The target is an RNA-binding protein, or possibly one domain of it, from the Bacteroidota/Chlorobiota group of bacteria. The site is mostly a helical surface, where hydrophobic side chains lie between charged ones, with a short stretch of strand at its edge.

Target sequence: MPKDFKSLQEVLGKEKAFEKVRTAAKEYEVLEKFSEIFPDLKKVADAVKIEKGVLFLKVENSVWKSELKFRQTTIIEKINKKFNEAIVKTIRFI

The starting design is a 66-residue helical minibinder: SPMTAEEAIEELVEEGGFDREELERMTTQELRVLVVLVIMPGGEKKLPRRERKFYNYVVRKVLKDQ

Backbone model:
């Protein structure tokens, strides 16, 4: 069965697909390297996704959630400095 | 073996109509994922595991924005 192999192109447009891939690549690298950037958080927090500059961190322990909320600005600054770009604007704790 | 950056750029210019200068700024991994997204649906099965995970992330973002 042939697939409509231009359906994604029709949804995105060529220029939007290019931009989406580049933006997603930067976000994905932040997610993939989060535990490397913050080794002390490896067992505490999971970086799940980034949406419109919002980093979603899954943190099950409420004491750690409060601690990380206090550190929020430092976390954001370290990420953005490592990637030399303002990828993360805020953190949502889930 | 996976498509080279040059092969991906040629496909995207010829079949996709993308601007070569913009594509030359992308990494090989980004180019391969873009080829699959735009020109070659189903080709994600042949991507290396790391690139396939990245492809899935891109697809989820596209669907969510719909």
């Amino acid at each position: 069965m042939p697939k409509d192999f231009k359906s994604l192109q029709e949804v995105l447009g060529k220029e939007k697909a290019f931009e989406k891939v580049r933006t997603a690549a930067k976000e994905y690298e932040v997610l993939e390297k989060f535990s490397e950037i913050f080794p002390d958080l490896k067992k505490v927090a999971d970086a799940v996704k980034i949406e419109k500059g919002v980093l979603f961190l899954k943190v099950e322990n409420s004491v750690w959630k409060s601690e990380l909320k206090f550190r929020q600005t430092t976390i954001i600054e370290k990420i953005n400095k490592k990637f030399n770009e303002a990828i993360v604007k805020t953190i949502r704790f889930i | 073996s996976p498509m080279t950056a040059e092969e991906a750029i040629e496909e995207l210019v010829e079949e996709g109509g993308f601007d070569r200068e913009e594509l030359e700024r992308m990494t090989t991994q980004e180019l391969r994922v873009l080829v699959v997204l735009v020109i070659m649906p189903g080709g994600e099965k042949k991507l290396p595991r790391r690139e396939r995970k990245f492809y899935n992330y891109v697809v989820r973002k596209v669907l969510k924005d719909q």

Each mutant is made from the best design so far, called the baseline, and compared with it. All the structures, and every gain, loss or tie in binding, are computed rather than measured.

## Leu37Tyr

Should Leu37Tyr be avoided? Yes, predicted binding drops. Leu37, on the binder's third helix, only grazes target Leu8 and Val21. Tyrosine may be too bulky here, but the mutant cannot be placed reliably on the target, so that remains a guess.

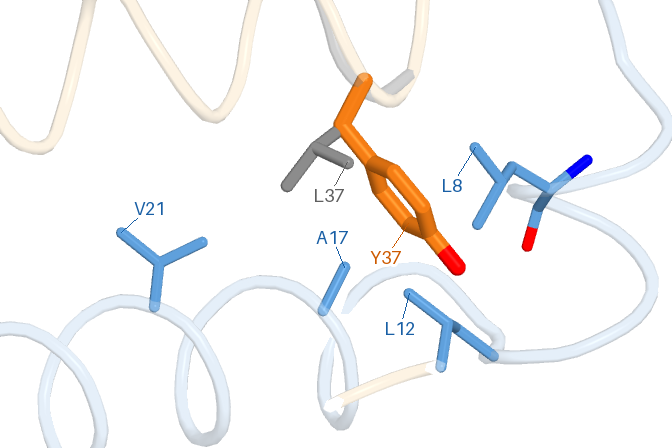
Leu37Tyr laid onto the baseline's pose, with the old side chain gray, the new one orange, and target Leu8, Leu12, Ala17 and Val21 blue. Only one of the repeated predictions is pictured each time, with dashes for its possible hydrogen bonds; the text follows the consensus of the predictions, so the two can differ.

## Val62Ile

Could you tell me whether Val62Ile improves affinity? Yes, predicted affinity improves. This fourth-helix position trades packing against target Leu12 for packing against Lys20. The extra carbon plausibly helps it reach the hydrocarbon stem of that lysine. The mutant becomes the baseline.

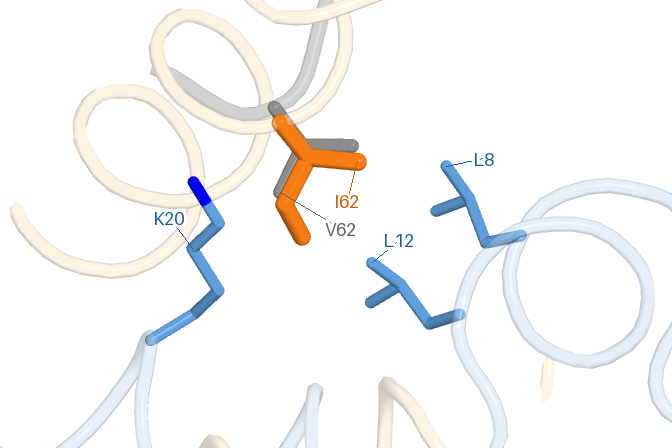
Val62Ile with target Leu8, Leu12 and Lys20.

## Gly16Ala

Is Gly16Ala expected to enhance affinity or reduce it? Neither, so the baseline stays. This first-helix residue hydrogen-bonds to target Lys14 through its backbone, which alanine can do as well as glycine.

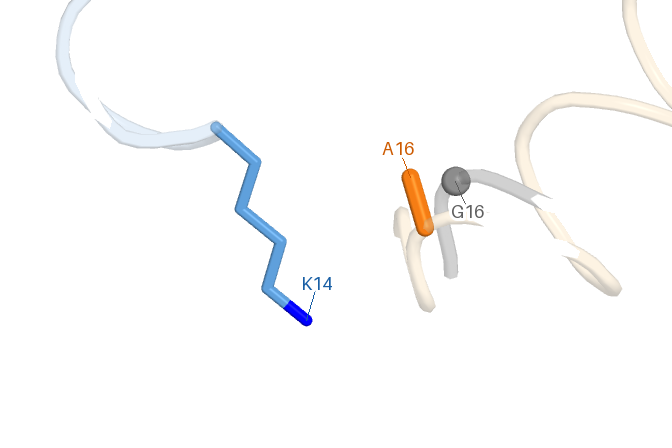
Gly16Ala beside target Lys14.

## Leu34Lys, Arg50Asn and Phe54Trp

Is the binder worse than the baseline after Leu34Lys, Arg50Asn and Phe54Trp? Yes, it is predicted to bind far worse. In the baseline, Leu34 rests on target Ala17 and Phe18, Arg50 forms a salt bridge with target Glu32, and Phe54 covers target Val21, Ala24, Ala25 and Tyr28. Added charge, lost charge and extra bulk could each hurt, and there is no trustworthy model of the complex to separate them.

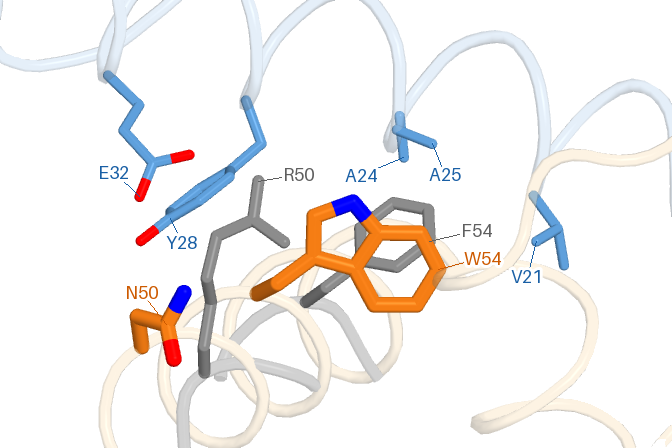
Phe54Trp and Arg50Asn with target Val21, Ala24, Ala25, Tyr28 and Glu32.

## Gly16Glu, Met40Ile and Lys61Leu

Is binding lower or higher after Gly16Glu, Met40Ile and Lys61Leu? Lower, by the prediction. Binder Lys61 had salt bridges to target Glu27 and Glu51 and a hydrogen bond to the Ile50 backbone; leucine instead leans on target Lys20, Thr23 and Ala24. Binder Glu16 keeps the backbone bond to target Lys14 and adds packing, while position 40 makes no lasting contact. The lost polar links may matter, but no mutation is isolated.

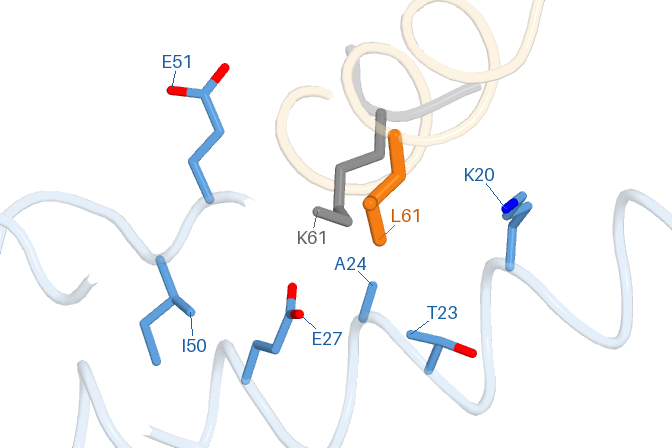
Lys61Leu among target Lys20, Thr23, Ala24, Glu27, Ile50 and Glu51.

## Phe18Tyr

Should the binder's Phe18Tyr be avoided? No, it boosts predicted binding and joins the baseline. This loop residue still lies against target Lys14 and Phe18, and it now hydrogen-bonds to the Lys14 backbone. That bond from the new hydroxyl probably outweighs the contact lost between binder Met26 and target Arg22.

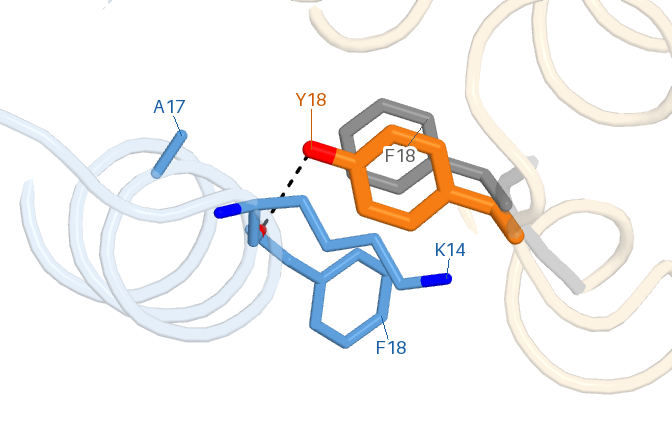
Binder Phe18Tyr with target Lys14, Ala17 and Phe18.

## Leu34Tyr, Lys53Leu and Leu63Phe

Do Leu34Tyr, Lys53Leu and Leu63Phe improve affinity? No, computed affinity drops steeply. Binder Tyr34 adds contact with target Val21 and a bond to the target's Phe18 backbone, Phe63 reaches target Leu8 and Val11, and position 53 still just brushes target Tyr28.

However, binder Tyr18 swaps its bond to the target's Lys14 backbone for one to Gln9, and binder Glu22 and Glu30 lose target Arg22 and Val21, respectively. The larger rings may be unsettling a fit that already worked.

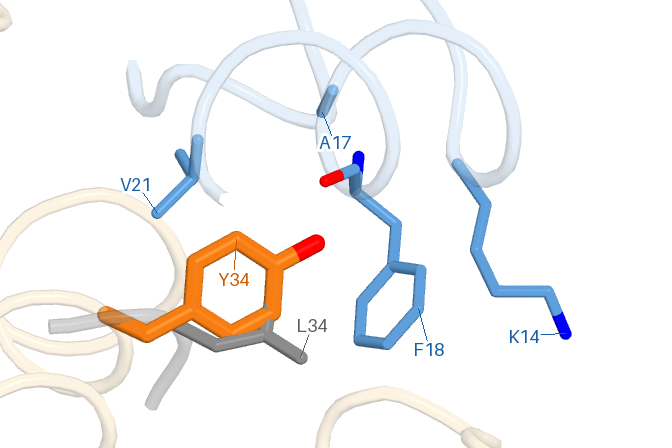
Leu34Tyr with target Lys14, Ala17, Phe18 and Val21.

## Tyr18Trp

Is Tyr18Trp expected to enhance affinity or reduce it? It is expected to reduce it. Tryptophan reaches target Ala17 but gives up the bond to the Lys14 backbone, and binder Glu22, Glu30 and Leu34 lose contacts too. A well-placed hydroxyl seems more valuable here than a larger ring.

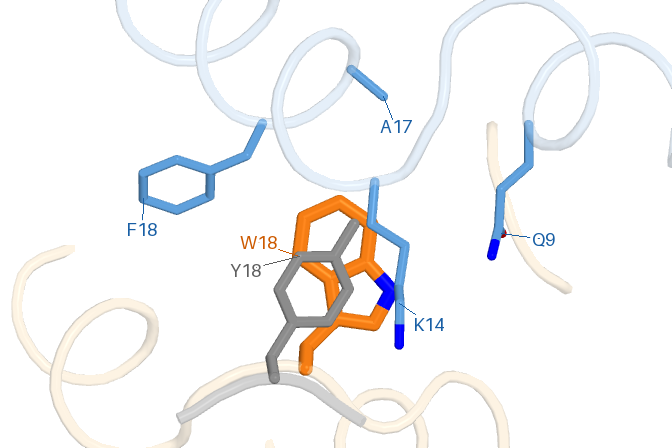
Tyr18Trp with target Gln9, Lys14, Ala17 and Phe18.

## Arg25Glu and Glu51Asp

Is the binder worse after Arg25Glu and Glu51Asp? No, it is predicted to bind better, and both are carried forward. Glu25, on the binder's second helix, only skims target Arg22. That arginine now meets binder Met26 and moves its salt bridge from binder Glu22 to Glu30. Binder position 51 has no stable contact either way. Reversing a positive charge near an arginine is a plausible benefit, though neither mutation is tested alone.

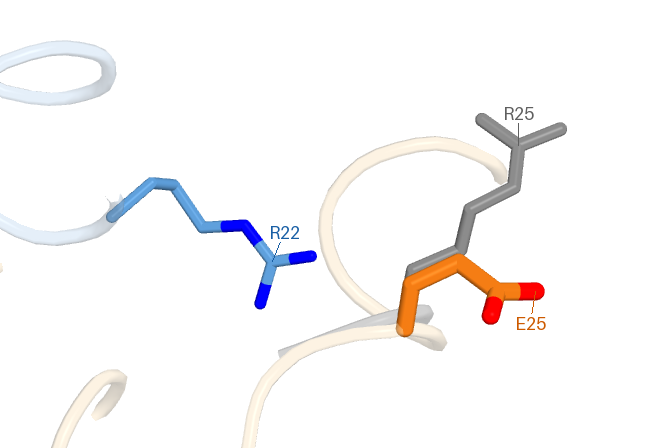
Arg25Glu near target Arg22.

## Phe54Trp

Is binding lower or higher after Phe54Trp alone? Modelled binding is much lower. Both rings, projecting from the binder's fourth helix, touch target Val21, Ala24, Ala25 and Tyr28, so the contacts do not explain the loss. Perhaps the larger ring matches this surface less closely.

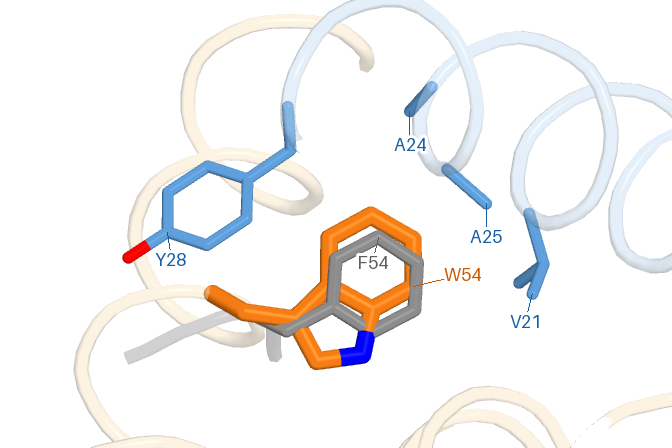
Phe54Trp against target Val21, Ala24, Ala25 and Tyr28.

## Val33Phe and Pro41Tyr

Should the pairing of Val33Phe and Pro41Tyr be avoided? Yes, predicted binding falls sharply. In the baseline, Val33 lightly touches target Val21, and the loop residue Pro41 sits against target Phe5. The mutant has no dependable bound arrangement, so crowding and a loosened loop are only possibilities.

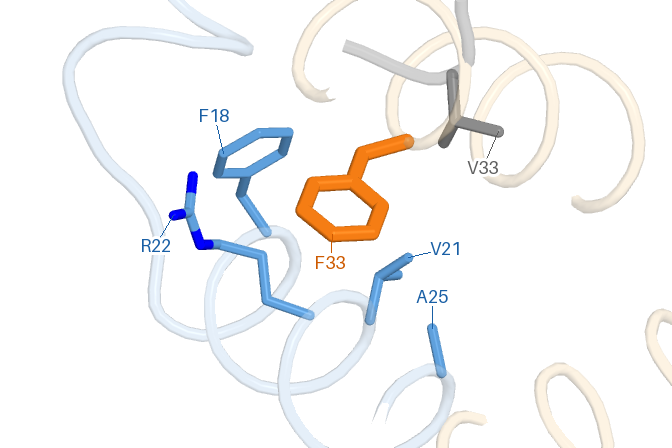
Val33Phe with target Phe18, Val21, Arg22 and Ala25.

## Leu37Met, Phe54His and Leu63Arg

Would you say Leu37Met, Phe54His and Leu63Arg improve affinity? No, predicted affinity falls a long way. Binder Met37 settles against target Phe5 and Val21, and Arg63 pairs with target Asp4. Binder His54 bonds to the target's Ala25 backbone but leaves Val21 and Ala24. The whole binder shifts, and its Tyr18 loses the bond to target Lys14. New polar contacts apparently cannot make up for the disturbed fit.

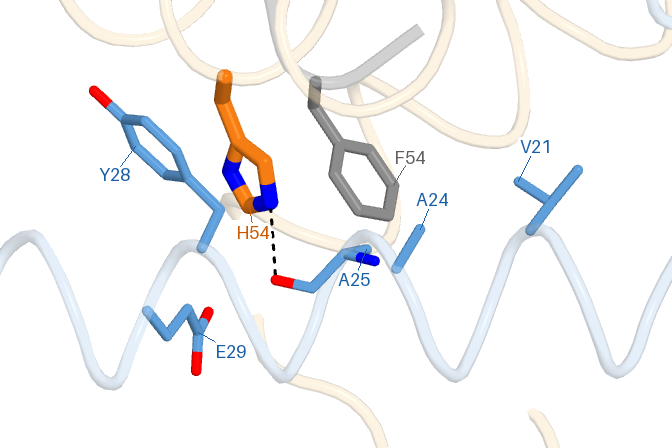
Phe54His with target Val21, Ala24, Ala25, Tyr28 and Glu29.

## Glu30Leu

Is Glu30Leu expected to raise affinity or reduce it? It is expected to reduce it greatly. On the binder's third helix, Glu30 lies across target Val21 and Ala25 while forming a salt bridge with Arg22. Leucine keeps only Ala25, and binder Phe54 also loses target Val21. Glutamate probably suits this border because it offers both a carbon stem and a charged tip.

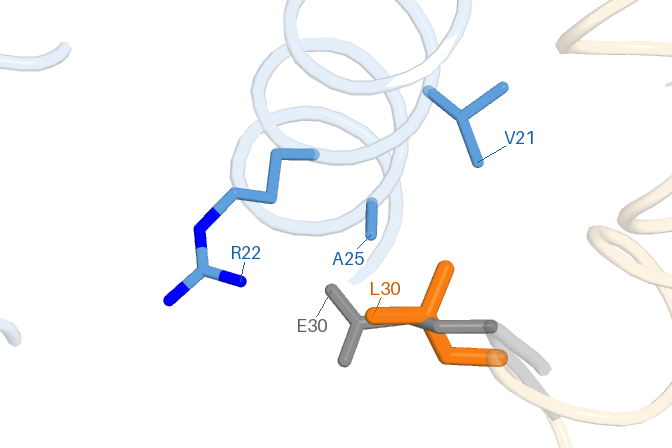
Glu30Leu with target Val21, Arg22 and Ala25.

## Gly16Ala, Gln29Arg and Lys61Ser

Is the binder worse after Gly16Ala, Gln29Arg and Lys61Ser? No, it is predicted to bind better, and all three enter the baseline. Where binder Gln29 had no regular partner, arginine lies against target Tyr28 and forms a salt bridge with Glu32. Binder Ser61 gives up the links to target Glu27 and Ile50, and target Arg22 switches from binder Glu30 to Glu25.

Ala16 keeps its backbone bond and was neutral earlier, which leaves Arg29 a tempting but unproven explanation.

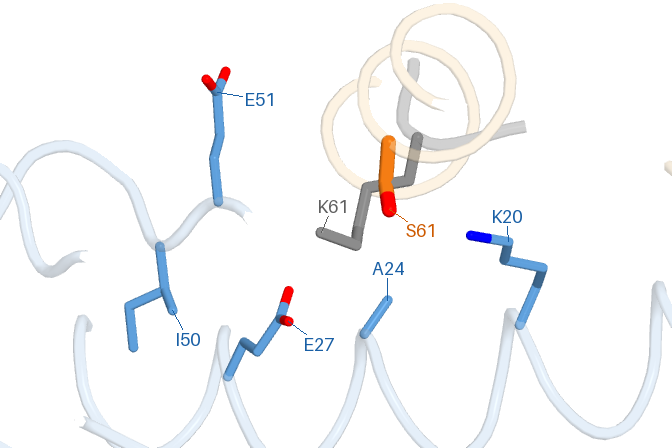
Lys61Ser with target Lys20, Ala24, Glu27, Ile50 and Glu51.

## Leu23His

Is binding lower or higher after Leu23His? Predicted binding is lower. This second-helix position still touches target Phe18, but binder Glu22 loses that ring, Glu25 loses its bridge to target Arg22, and Met26 leaves target Val21. The more polar histidine likely fits this hydrophobic cluster poorly.

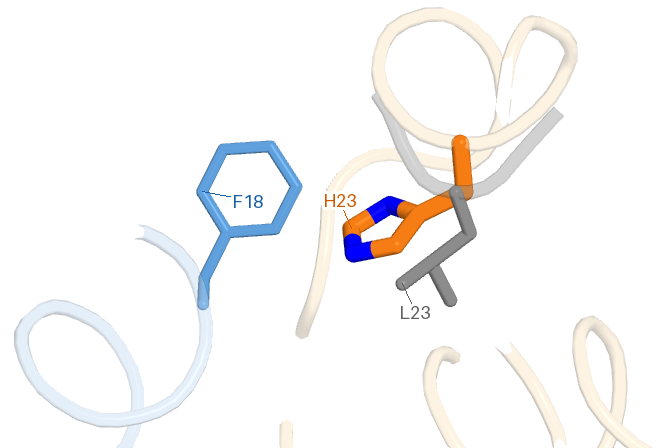
Leu23His beside target Phe18.

## Glu15Asn, Tyr18Ser and Phe54Trp

Should the combination of Glu15Asn, Tyr18Ser and Phe54Trp be avoided? Yes, computed binding drops heavily, with no convincing placement on the target. Binder Glu15 only grazed target Pro2, but serine removes the ring that lay on target Lys14 and Phe18. Phe54Trp was already very costly alone and may be enough to explain this.

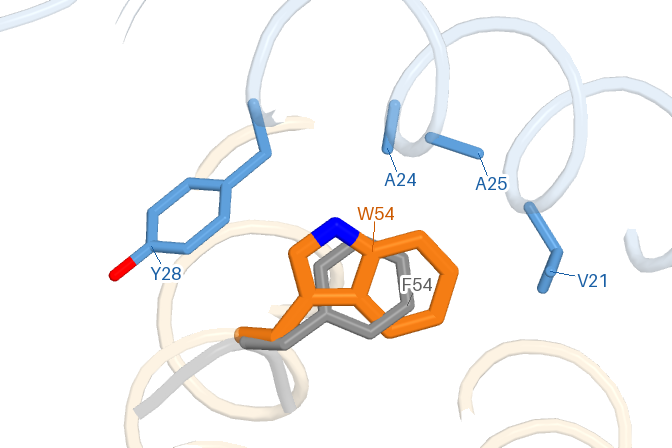
Phe54Trp with target Val21, Ala24, Ala25 and Tyr28.

## Glu25Val, Leu37Ile and Ile39Leu

Can you tell whether Glu25Val, Leu37Ile and Ile39Leu improve affinity? They do not: predicted affinity holds steady, and the baseline stays. The binder loses Glu25's salt bridge to target Arg22 and Leu37's backbone bond to target Gln9, while position 39 remains without a steady partner. Those links may be dispensable, or their loss may be offset.

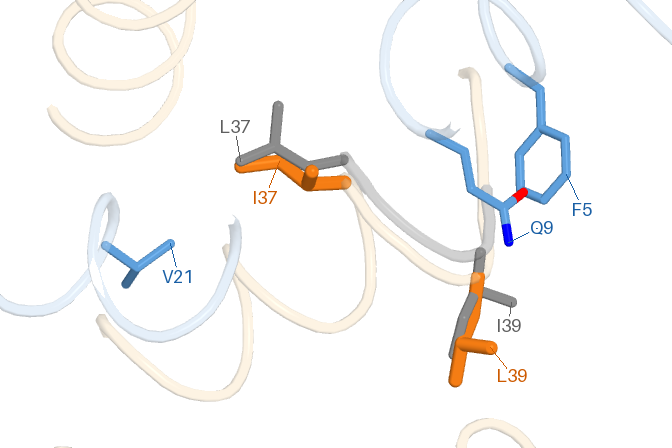
Leu37Ile and Ile39Leu with target Phe5, Gln9 and Val21.

## Lys64Ala

Is Lys64Ala expected to enhance affinity or reduce it? It is expected to enhance it, and it is kept. Near the end of the binder's fourth helix, Lys64 formed a salt bridge with target Glu51, which alanine scarcely reaches. The contacts do not explain the gain, although exposed salt bridges are often worth little and alanine favors helices.

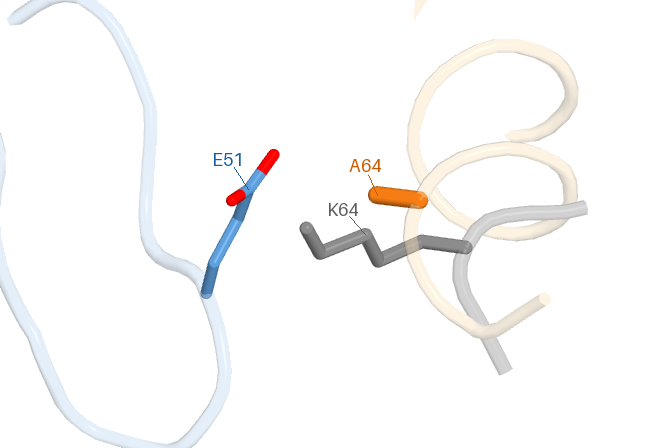
Lys64Ala beside target Glu51.

## Ala16Gly and Tyr57Phe

Is the binder worse after Ala16Gly and Tyr57Phe? Yes, it is predicted to bind far worse. Binder Phe57 still rests on target Ala24, Glu27, Tyr28 and Leu31, but loses Lys49 and the hydrogen bonds to Glu27 and the Ile50 backbone. Binder Arg50 also loses its bridge to target Glu32. Position 16 keeps its backbone bond, and glycine and alanine tied there earlier, so the missing hydroxyl is the likelier cause.

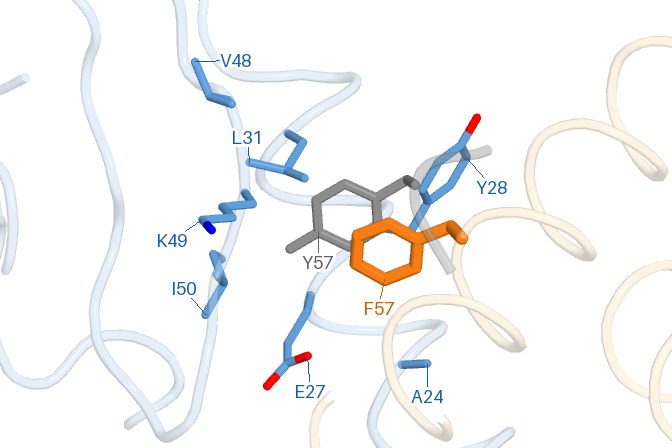
Tyr57Phe with target Ala24, Glu27, Tyr28, Leu31, Lys49 and Ile50.

## What the target wants

The best design is the baseline reached with Lys64Ala, which also carries Gly16Ala, Phe18Tyr, Arg25Glu, Gln29Arg, Glu51Asp, Lys61Ser and Val62Ile. It is predicted to bind far better than the starting design, with a confidently modelled interface.

Final sequence: SPMTAEEAIEELVEEAGYDREELEEMTTRELRVLVVLVIMPGGEKKLPRRDRKFYNYVVRSILADQ

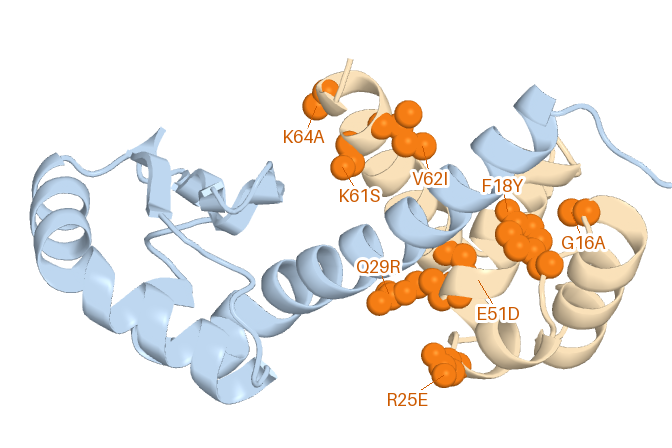
The final complex, with the target pale blue, the binder pale orange and the side chains changed from the start as orange spheres.

The predictions favor three specific aromatic residues on the binder. Phe54 covers the target patch of Val21, Ala24, Ala25 and Tyr28. Tyr18 and, with less direct evidence, Tyr57 combine ring packing with hydrogen bonds to the target backbone. Aliphatic side chains support them: binder Leu23 and Leu34 around target Phe18, and Ile62 against target Lys20.

Around that core, the favored designs complement the target's charges, with binder Glu30 and the more replaceable Glu25 near target Arg22, and binder Arg29 and Arg50 near target Glu32. Small residues serve at binder positions 61 and 64, so not every salt bridge needs keeping.

The predictions disfavor tryptophan at binder positions 18 and 54, histidine at 23, leucine at 30 and tyrosine at 37. Combinations that put rings at 33 or 34 also fare poorly. On this surface, a close fit and well-placed polar groups appear to count for more than added bulk.